# Designing a minibinder against a MarR family regulator

A phenylalanine projects from one helix of our target, a MarR family transcriptional regulator from Gammaproteobacteria, and offers its aromatic ring to a 71-residue minibinder.

Target sequence: MLDLKNTTTQQTAMEAFFFGYQAFTAKADEMLARRGLSRVHHRILFFIAKYPGLSMKELLGYLGVSKQALNTPLRQLLEMNLVQSLAAEDDKRKRLLGFTAEGAKLEQALRREQAKLLQRAFSEAGETAVSGWLQVNQTLHNSASEG

Starting binder: GKIYSKEEVKQLGKEVVQKVIDFKNGKITKEEALAAAKKVMNQLINAKKITMEIIMLLFKIDRLIDYLNMQ

In silico complex, binder last:
């Protein structure tokens, strides 16, 4: 019987979060590292994929980082021709972010590897476990967004 | 894998923090600080027994690596 206030249960959960996340990102981290890229670049690629035509202001908001912290990794993606910056039609000073063909290929490859891992894990764990995992993670996310 | 004492884990943590400080002070490169942090993370991930001290340090090192990558 699981006691949610038990410190051993909490330690097991912390271990599961850490090692589960490392396993989840391992192949993607390897693919990024071959190009001199890291998880921060992956986060940028993720939001550009999710929100085509994303503005710089919106990207900063989604990442929750300062403009200063974003400048270097974003510049690297632009210089590597993985992301492109285009002027908005209604405001030439507003910059919108999108993929190049190569950036889209990279993001799709990263997404495909992570989807394979999730599919195997979900199949082995079963529907009840996946539903519980989603509920716990959504609860954590809601708390962080409201704070 | 090795079994780490509480004192050994604490010392490894101090070494990683010192490397980040050395980078901030211009004494070593970002790449050197990253390599040191990743080395310690790999050592602890491969520990024979994962203690609470190890897991807490792993979370801290992960944040330090993320910080370094943004520099």
């Amino acid at each position: 019987m699981l006691d949610l206030k038990n410190t051993t249960t909490q330690q097991t959960a912390m271990e599961a979060f850490f090692f589960g996340y490392q396993a989840f990102t391992a192949k993607a981290d390897e693919m990024l590292a071959r190009r001199g890229l890291s998880r921060v670049h992956h986060r940028i690629l993720f939001f550009i994929a999710k929100y085509p035509g994303l503005s710089m202001k919106e990207l900063l908001g989604y990442l929750g980082v300062s403009k200063q912290a974003l400048n270097t990794p974003l510049r690297q993606l632009l210089e590597m021709n993985l992301v492109q910056s285009l002027a908005a039609e209604d405001d030439k000073r507003k910059r919108l972010l999108g993929f190049t063909a190569e950036g889209a290929k990279l993001e799709q490859a990263l997404r495909r590897e992570q989807a394979k891992l999730l599919q195997r894990a979900f199949s082995e764990a079963g529907e009840t476990a996946v539903s519980g995992w989603l509920q716990v993670n959504q609860t954590l996310h809601n708390s962080a967004s409201e704070g | 894998g090795k079994i780490y004492s509480k004192e050994e884990v604490k010392q490894l943590g101090k070494e990683v923090v010192q490397k980040v400080i050395d980078f901030k002070n211009g004494k070593i490169t970002k790449e050197e600080a990253l390599a040191a942090a990743k080395k310690v993370m790999n050592q602890l991930i491969n520990a024979k027994k994962i203690t609470m001290e190890i897991i807490m340090l792993l979370f801290k090192i992960d944040r330090l690596i993320d910080y370094l990558n943004m520099q």

This ring is target Phe18, and with Met14 and Phe19 it forms a nonpolar patch. Binder Met41, Ile45, Ile50, Met52, Ile55, Leu58 and Phe59 cover that patch. Farther along the binder's third helix, Asp62 and Asp66 pair with target Arg39 and Arg43, while the helix end reaches target Ser38, Val40 and Val65.

Every structure and outcome here reflects how a prediction model sees the interface, and none comes from an experiment. Each variant makes one or two swaps in the incumbent, the best design so far, and is compared with it.

## I45E and D62T

Ile45, on the binder's second helix, rests against target Phe18 and Phe19, while binder Asp62 forms a salt bridge with target Arg39. With both swapped, the design is predicted to bind far more weakly, and no reliable bound arrangement emerges. A charge beside the rings and the loss of an ion pair could each be costly, but this variant cannot separate them.

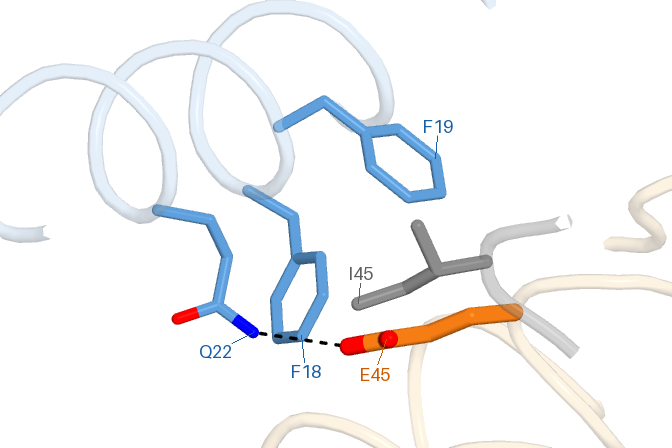
I45E beside target Phe18, Phe19 and Gln22, with the old side chain gray, the new one orange and target residues blue. Only one of the repeated predictions is pictured each time, with dashes for its possible hydrogen bonds; the discussion ignores those that don't recur across predictions.

## N69Q and M70F

Near the end of the third helix, binder Asn69 touches target Ser38, and binder Met70 lies against target Val40 and Val65. These swaps are predicted to be neutral together, so the incumbent stays. Gln69 only grazes target Ser38, Arg39 and Val40, whereas Phe70 meets target Val40, Arg43, Val65 and Ala69. A broader footprint at one position does not guarantee a better design.

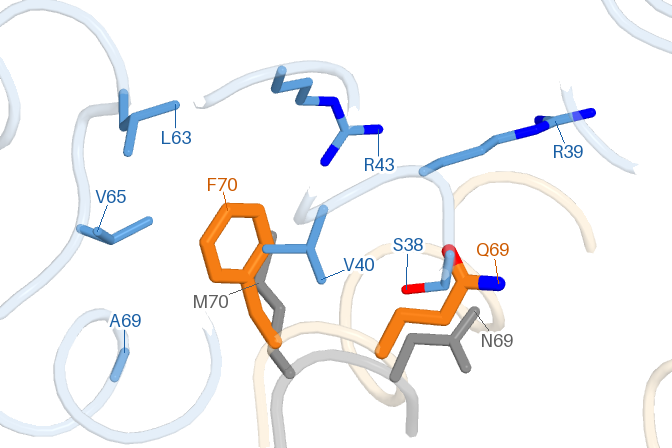
N69Q and M70F among target Ser38, Arg39, Val40, Arg43, Val65 and Ala69.

## L58F

Binder Leu58, on the third helix, sits against target Phe18. The predicted effect of phenylalanine here is strongly negative, and the binder's placement becomes uncertain. Aromatic rings often pair well, but this larger, rigid side chain may not fit the space that leucine fills.

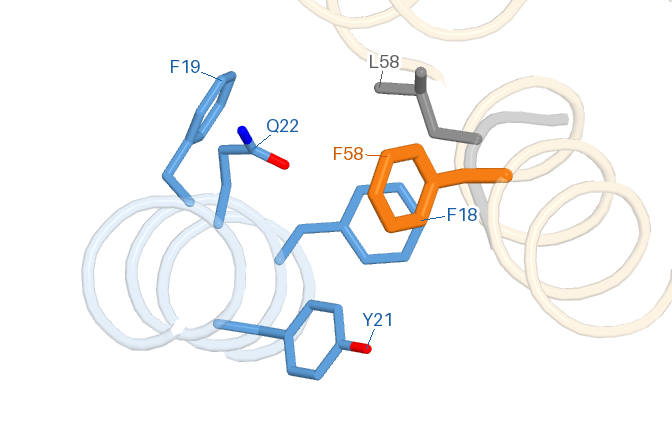
L58F with target Phe18, Phe19, Tyr21 and Gln22.

## N69G

This swap removes the side chain with which binder Asn69 touches target Ser38. Predicted binding is essentially unchanged, and the incumbent is retained. Gly69 makes only glancing contact with target Ser38 and Val40, which suggests that the asparagine side chain contributes little.

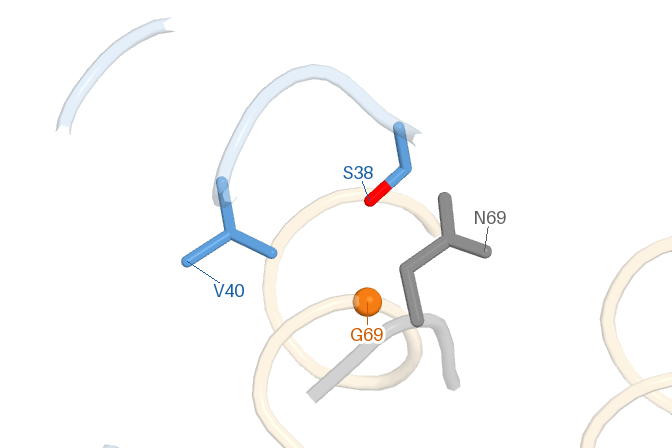
N69G next to target Ser38 and Val40.

## K60F

Binder Lys60 belongs to the third helix but has no consistent partner on the target. With phenylalanine there, the design is expected to be a weaker binder, and it cannot be placed with confidence. Direct contacts do not explain this; losing a charged, helix-friendly residue may affect the binder itself.

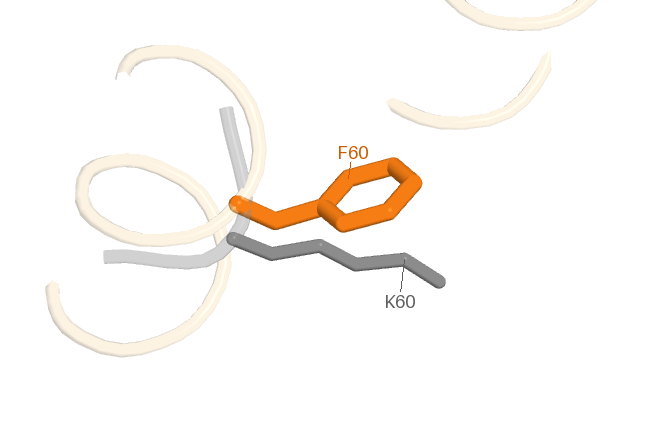
K60F on the binder, with no target residue near enough to draw.

## I55A

Binder Ile55 lies against target Met14 and Glu15. Trimming it to alanine is predicted to be highly deleterious, leaving no dependable model of the complex. A lone methyl group probably opens a gap where the branched side chain covers the target helix.

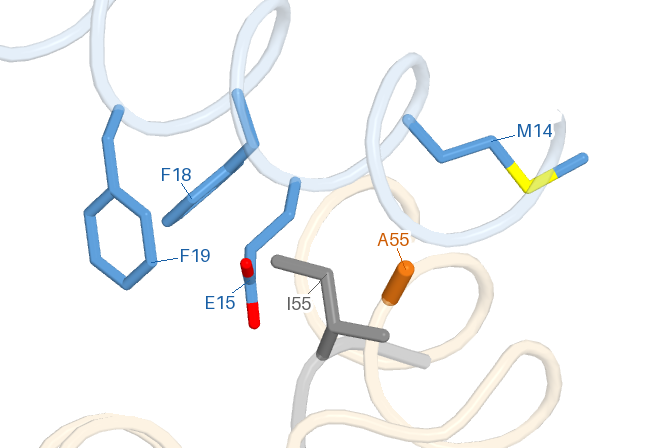
I55A opposite target Met14, Glu15, Phe18 and Phe19.

## F59V

The ring of binder Phe59 spans target Met14 and Phe18. When valine replaces it, the modelled interface deteriorates sharply, and no clear binding geometry remains. Valine is probably too short to reach both partners, and its branching near the backbone is also less suited to a helix.

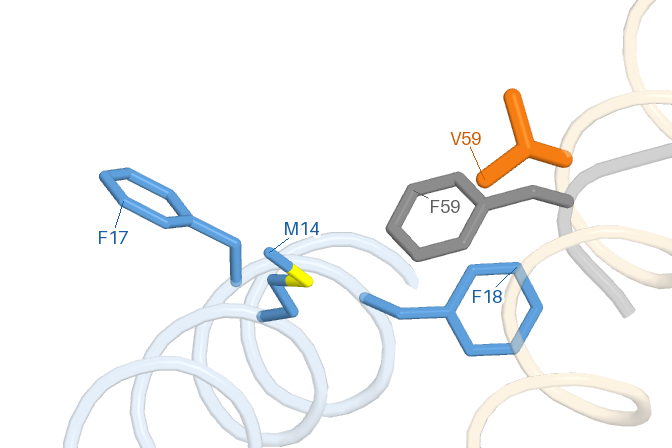
F59V facing target Met14, Phe17 and Phe18.

## L58Q

Binder Leu58, the neighbour of target Phe18, now becomes glutamine. This variant is predicted to bind much more weakly and has no trustworthy position on the target. Glutamine is close to leucine in size, but its amide needs hydrogen bonds that a phenyl ring supplies poorly. Together with L58F, this suggests that both shape and polarity matter here.

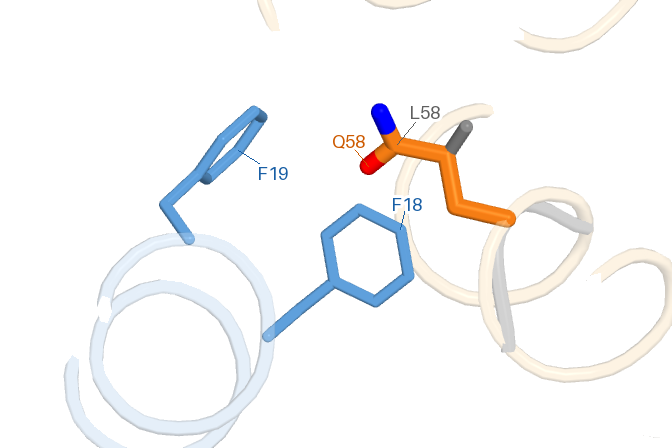
L58Q, laid onto the incumbent's pose, beside target Phe18 and Phe19.

## V17I and T29S

Binder Val17 is in the first helix and Thr29 is in a loop, both without lasting target contact. The predicted effect is neutral, and neither swap is kept. The new residues do not engage the target either, as we might expect of conservative changes away from the interface.

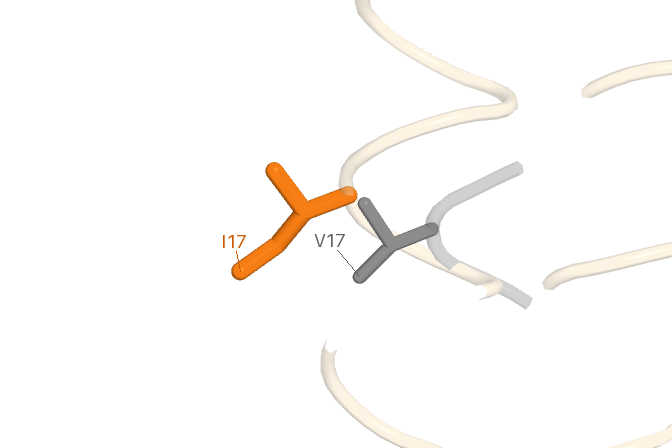
V17I on the binder, with no target residue within drawing range.

## M70N

Binder Met70, which contacts target Val40 and Val65, becomes asparagine. The result is expected to be a far weaker binder, with its orientation unresolved. A short polar amide probably cannot cover the valine surface that methionine, or the phenylalanine tried earlier, can reach.

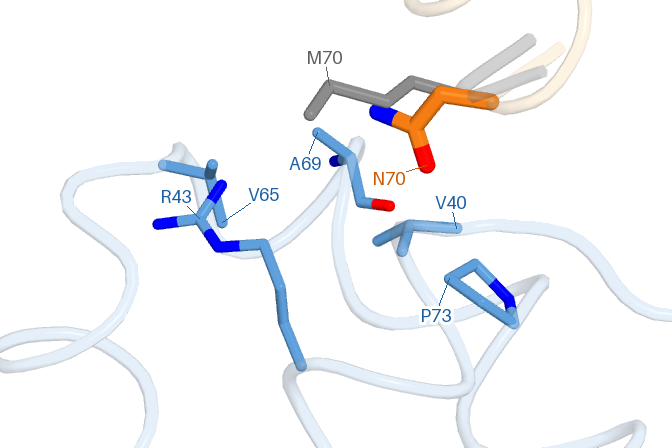
M70N near target Val40, Arg43, Val65, Ala69 and Pro73.

## I45M

Binder Ile45, against target Phe18 and Phe19, becomes methionine. The modelled interface improves, and this variant is the new incumbent. Met45 keeps contact with both rings and also reaches target Gln22, while binder Leu58 picks up target Phe19. A longer, unbranched side chain plausibly settles around the rings more easily while keeping the patch nonpolar.

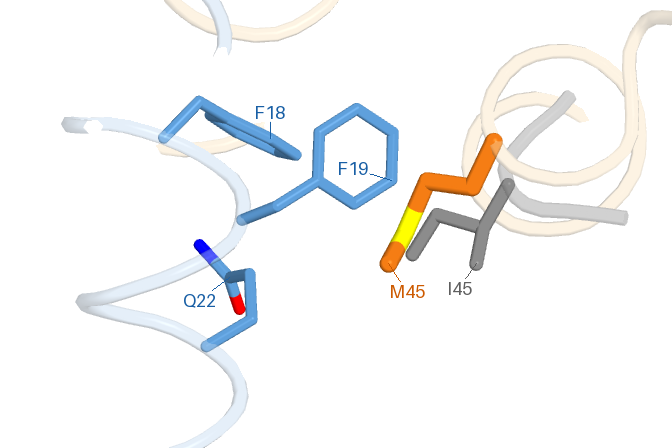
I45M with target Phe18, Phe19 and Gln22.

## N69G in the Met45 background

Binder Asn69, still touching target Ser38, is again swapped for glycine. The design is predicted to bind more tightly, so Gly69 joins Met45 in the incumbent. Its backbone forms a hydrogen bond to target Ser38, although binder Ile55 loses a contact with target Gln11. Removing the side chain may let the backbone approach more closely. The same swap is neutral in the starting design, so its value appears to depend on the rest of the binder.

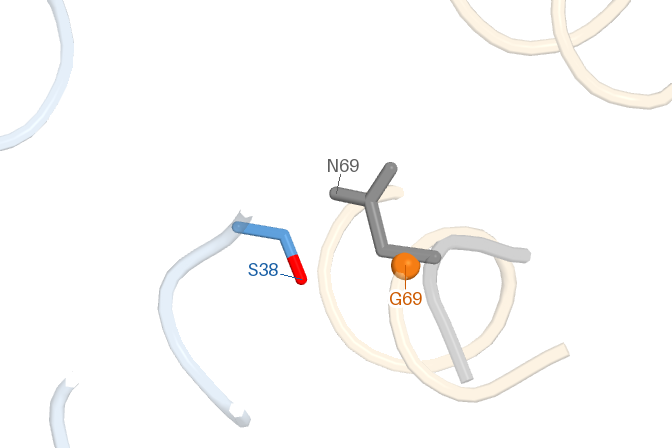
N69G alongside target Ser38.

## L58Y and M70V

In the incumbent, binder Leu58 contacts target Phe18 and Phe19, and binder Met70 contacts target Val40. The predicted effect of the pair is strongly negative, with no credible bound arrangement. Tyrosine may crowd the rings, as proposed for L58F, and valine may lack reach, but neither swap is tested alone.

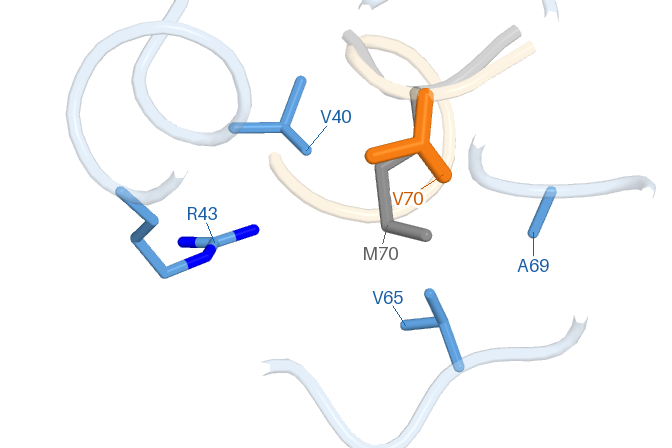
M70V, laid onto the incumbent's pose, near target Val40, Arg43, Val65 and Ala69.

## R63E

Binder Arg63, on the third helix, makes no persistent contact with the target. Reversing its charge is predicted to be deleterious. Glu63 has no steady partner either, but the hydrogen bond from binder Gly69 to target Ser38 disappears. The cause seems indirect: another acid close to binder Asp62 and Asp66 might unsettle the helix.

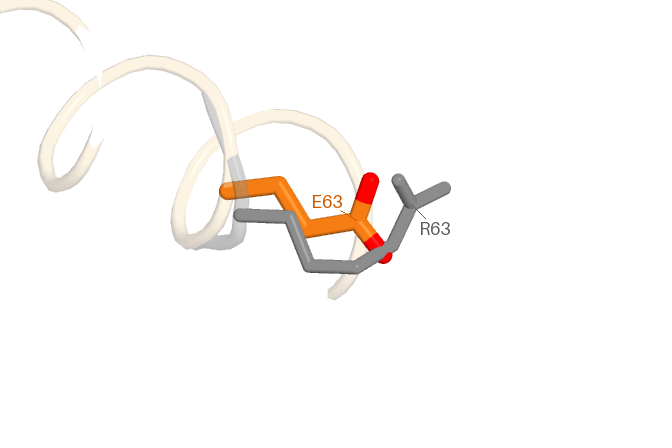
R63E on the binder, with no target residue close enough to show.

## M45E and L58S

Binder Met45 and Leu58 both lie against target Phe18 and Phe19, and Met45 also touches target Gln22. With these swaps the modelled interface deteriorates severely, and the binder has no well-defined placement. Their shares of the loss are unknown, but together they probably strip the rings of their nonpolar cover.

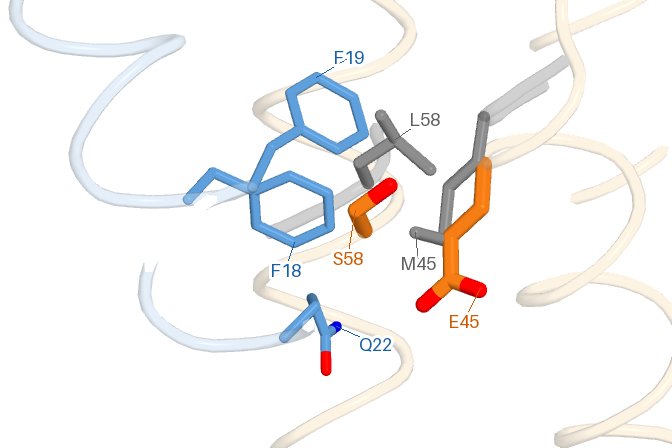
M45E and L58S around target Phe18, Phe19 and Gln22.

## D62Q

Binder Asp62 now has a hydrogen bond to target Gln22 as well as its salt bridge with target Arg39. The glutamine variant is predicted to bind far more weakly. Gln62 makes a hydrogen bond to Arg39, but the ion pair is gone, as is the one between binder Asp66 and target Arg43. This single swap suggests that a short, charged side chain holds this stretch of helix against both arginines.

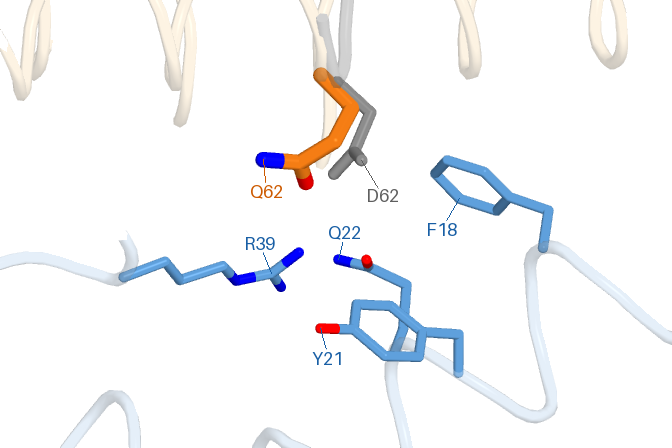
D62Q among target Phe18, Tyr21, Gln22 and Arg39.

## M70H and Q71Y

Binder Met70 rests on target Val40, and the binder's terminal Gln71 just brushes target Thr72. The double swap is expected to give a stronger binder, and both changes enter the incumbent. His70 contacts target Val40 and Ala69, while Tyr71 only skims target Thr72 and Gln76. The histidine ring may suit this surface, but without single swaps we cannot assign the gain to either residue.

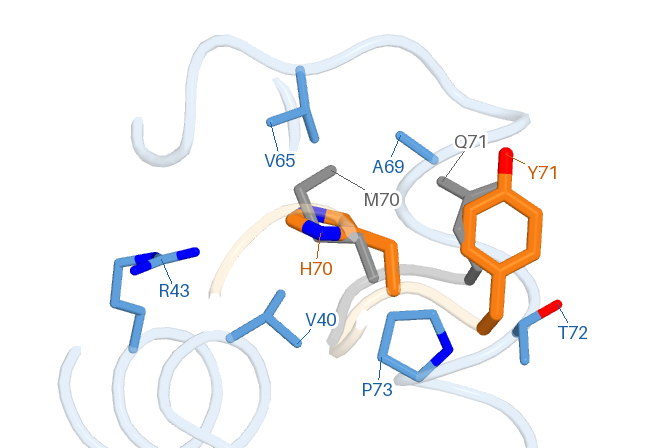
M70H and Q71Y near target Val40, Ala69, Thr72 and Pro73.

## M52L

Binder Met52, early in the third helix, touches target Gln11 and Met14. Leucine is predicted to be neutral here, and the incumbent keeps methionine. Leu52 retains Gln11 but loses Met14, a loss perhaps tolerated because binder Ile55 and Phe59 also border that residue.

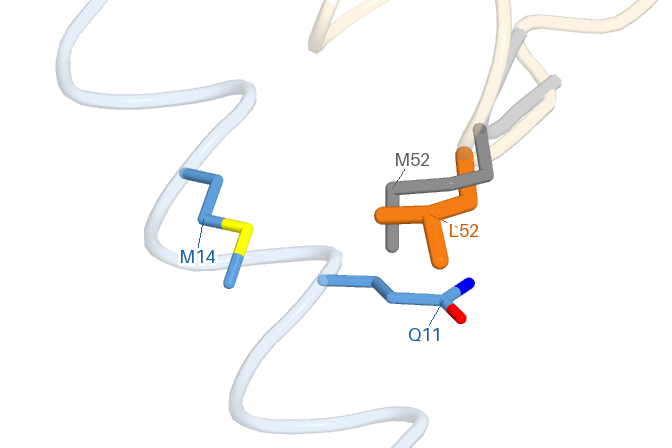
M52L beside target Gln11 and Met14.

## What this target wants from a binder

The best design carries I45M, N69G, M70H and Q71Y. It is predicted to bind far more tightly than the start, and its interface is modelled with confidence.

Final binder: GKIYSKEEVKQLGKEVVQKVIDFKNGKITKEEALAAAKKVMNQLMNAKKITMEIIMLLFKIDRLIDYLGHY

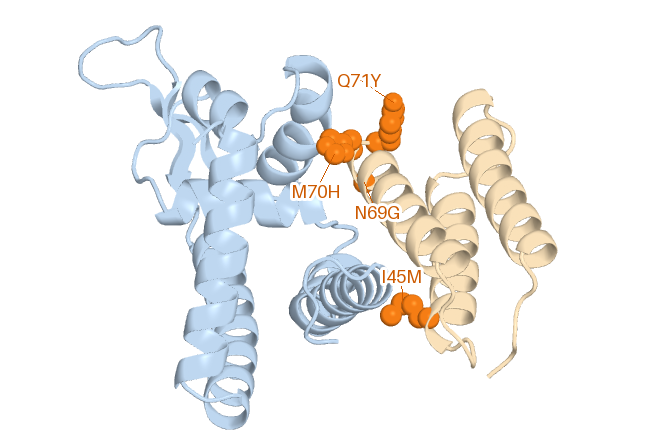
The final complex, with the target pale blue, the binder pale orange and side chains that differ from the start as orange spheres.

The predictions favor a closely fitted nonpolar surface over target Met14, Phe18 and Phe19. On the binder, this means flexible methionine at 45, isoleucine at 55, leucine at 58 and a large ring at 59. Binder Met41 and Ile50 also cover the patch, though neither is varied, and position 52 accepts methionine or leucine.

Beside that patch, the predictions favor acids facing the target's arginines. Binder Asp62 links target Arg39, Gln22 and Phe18, while binder Asp66, also unvaried, pairs with target Arg43. At the helix end, glycine at 69 can bring the backbone to target Ser38 when Met45 is present. Position 70 appears to need enough reach to cover target Val40, with histidine, accompanied by Tyr71, in the best design.

The changes to avoid, by these predictions, are shrinking binder positions 55 or 59, putting an aromatic or polar residue at 58, neutralizing Asp62, and shortening the side chain at 70. Glutamate at 45 is suspect, although it appears only in double swaps. Binder Lys60 and Arg63 also deserve caution, since the swap tried at each weakens predicted binding even though neither steadily touches the target.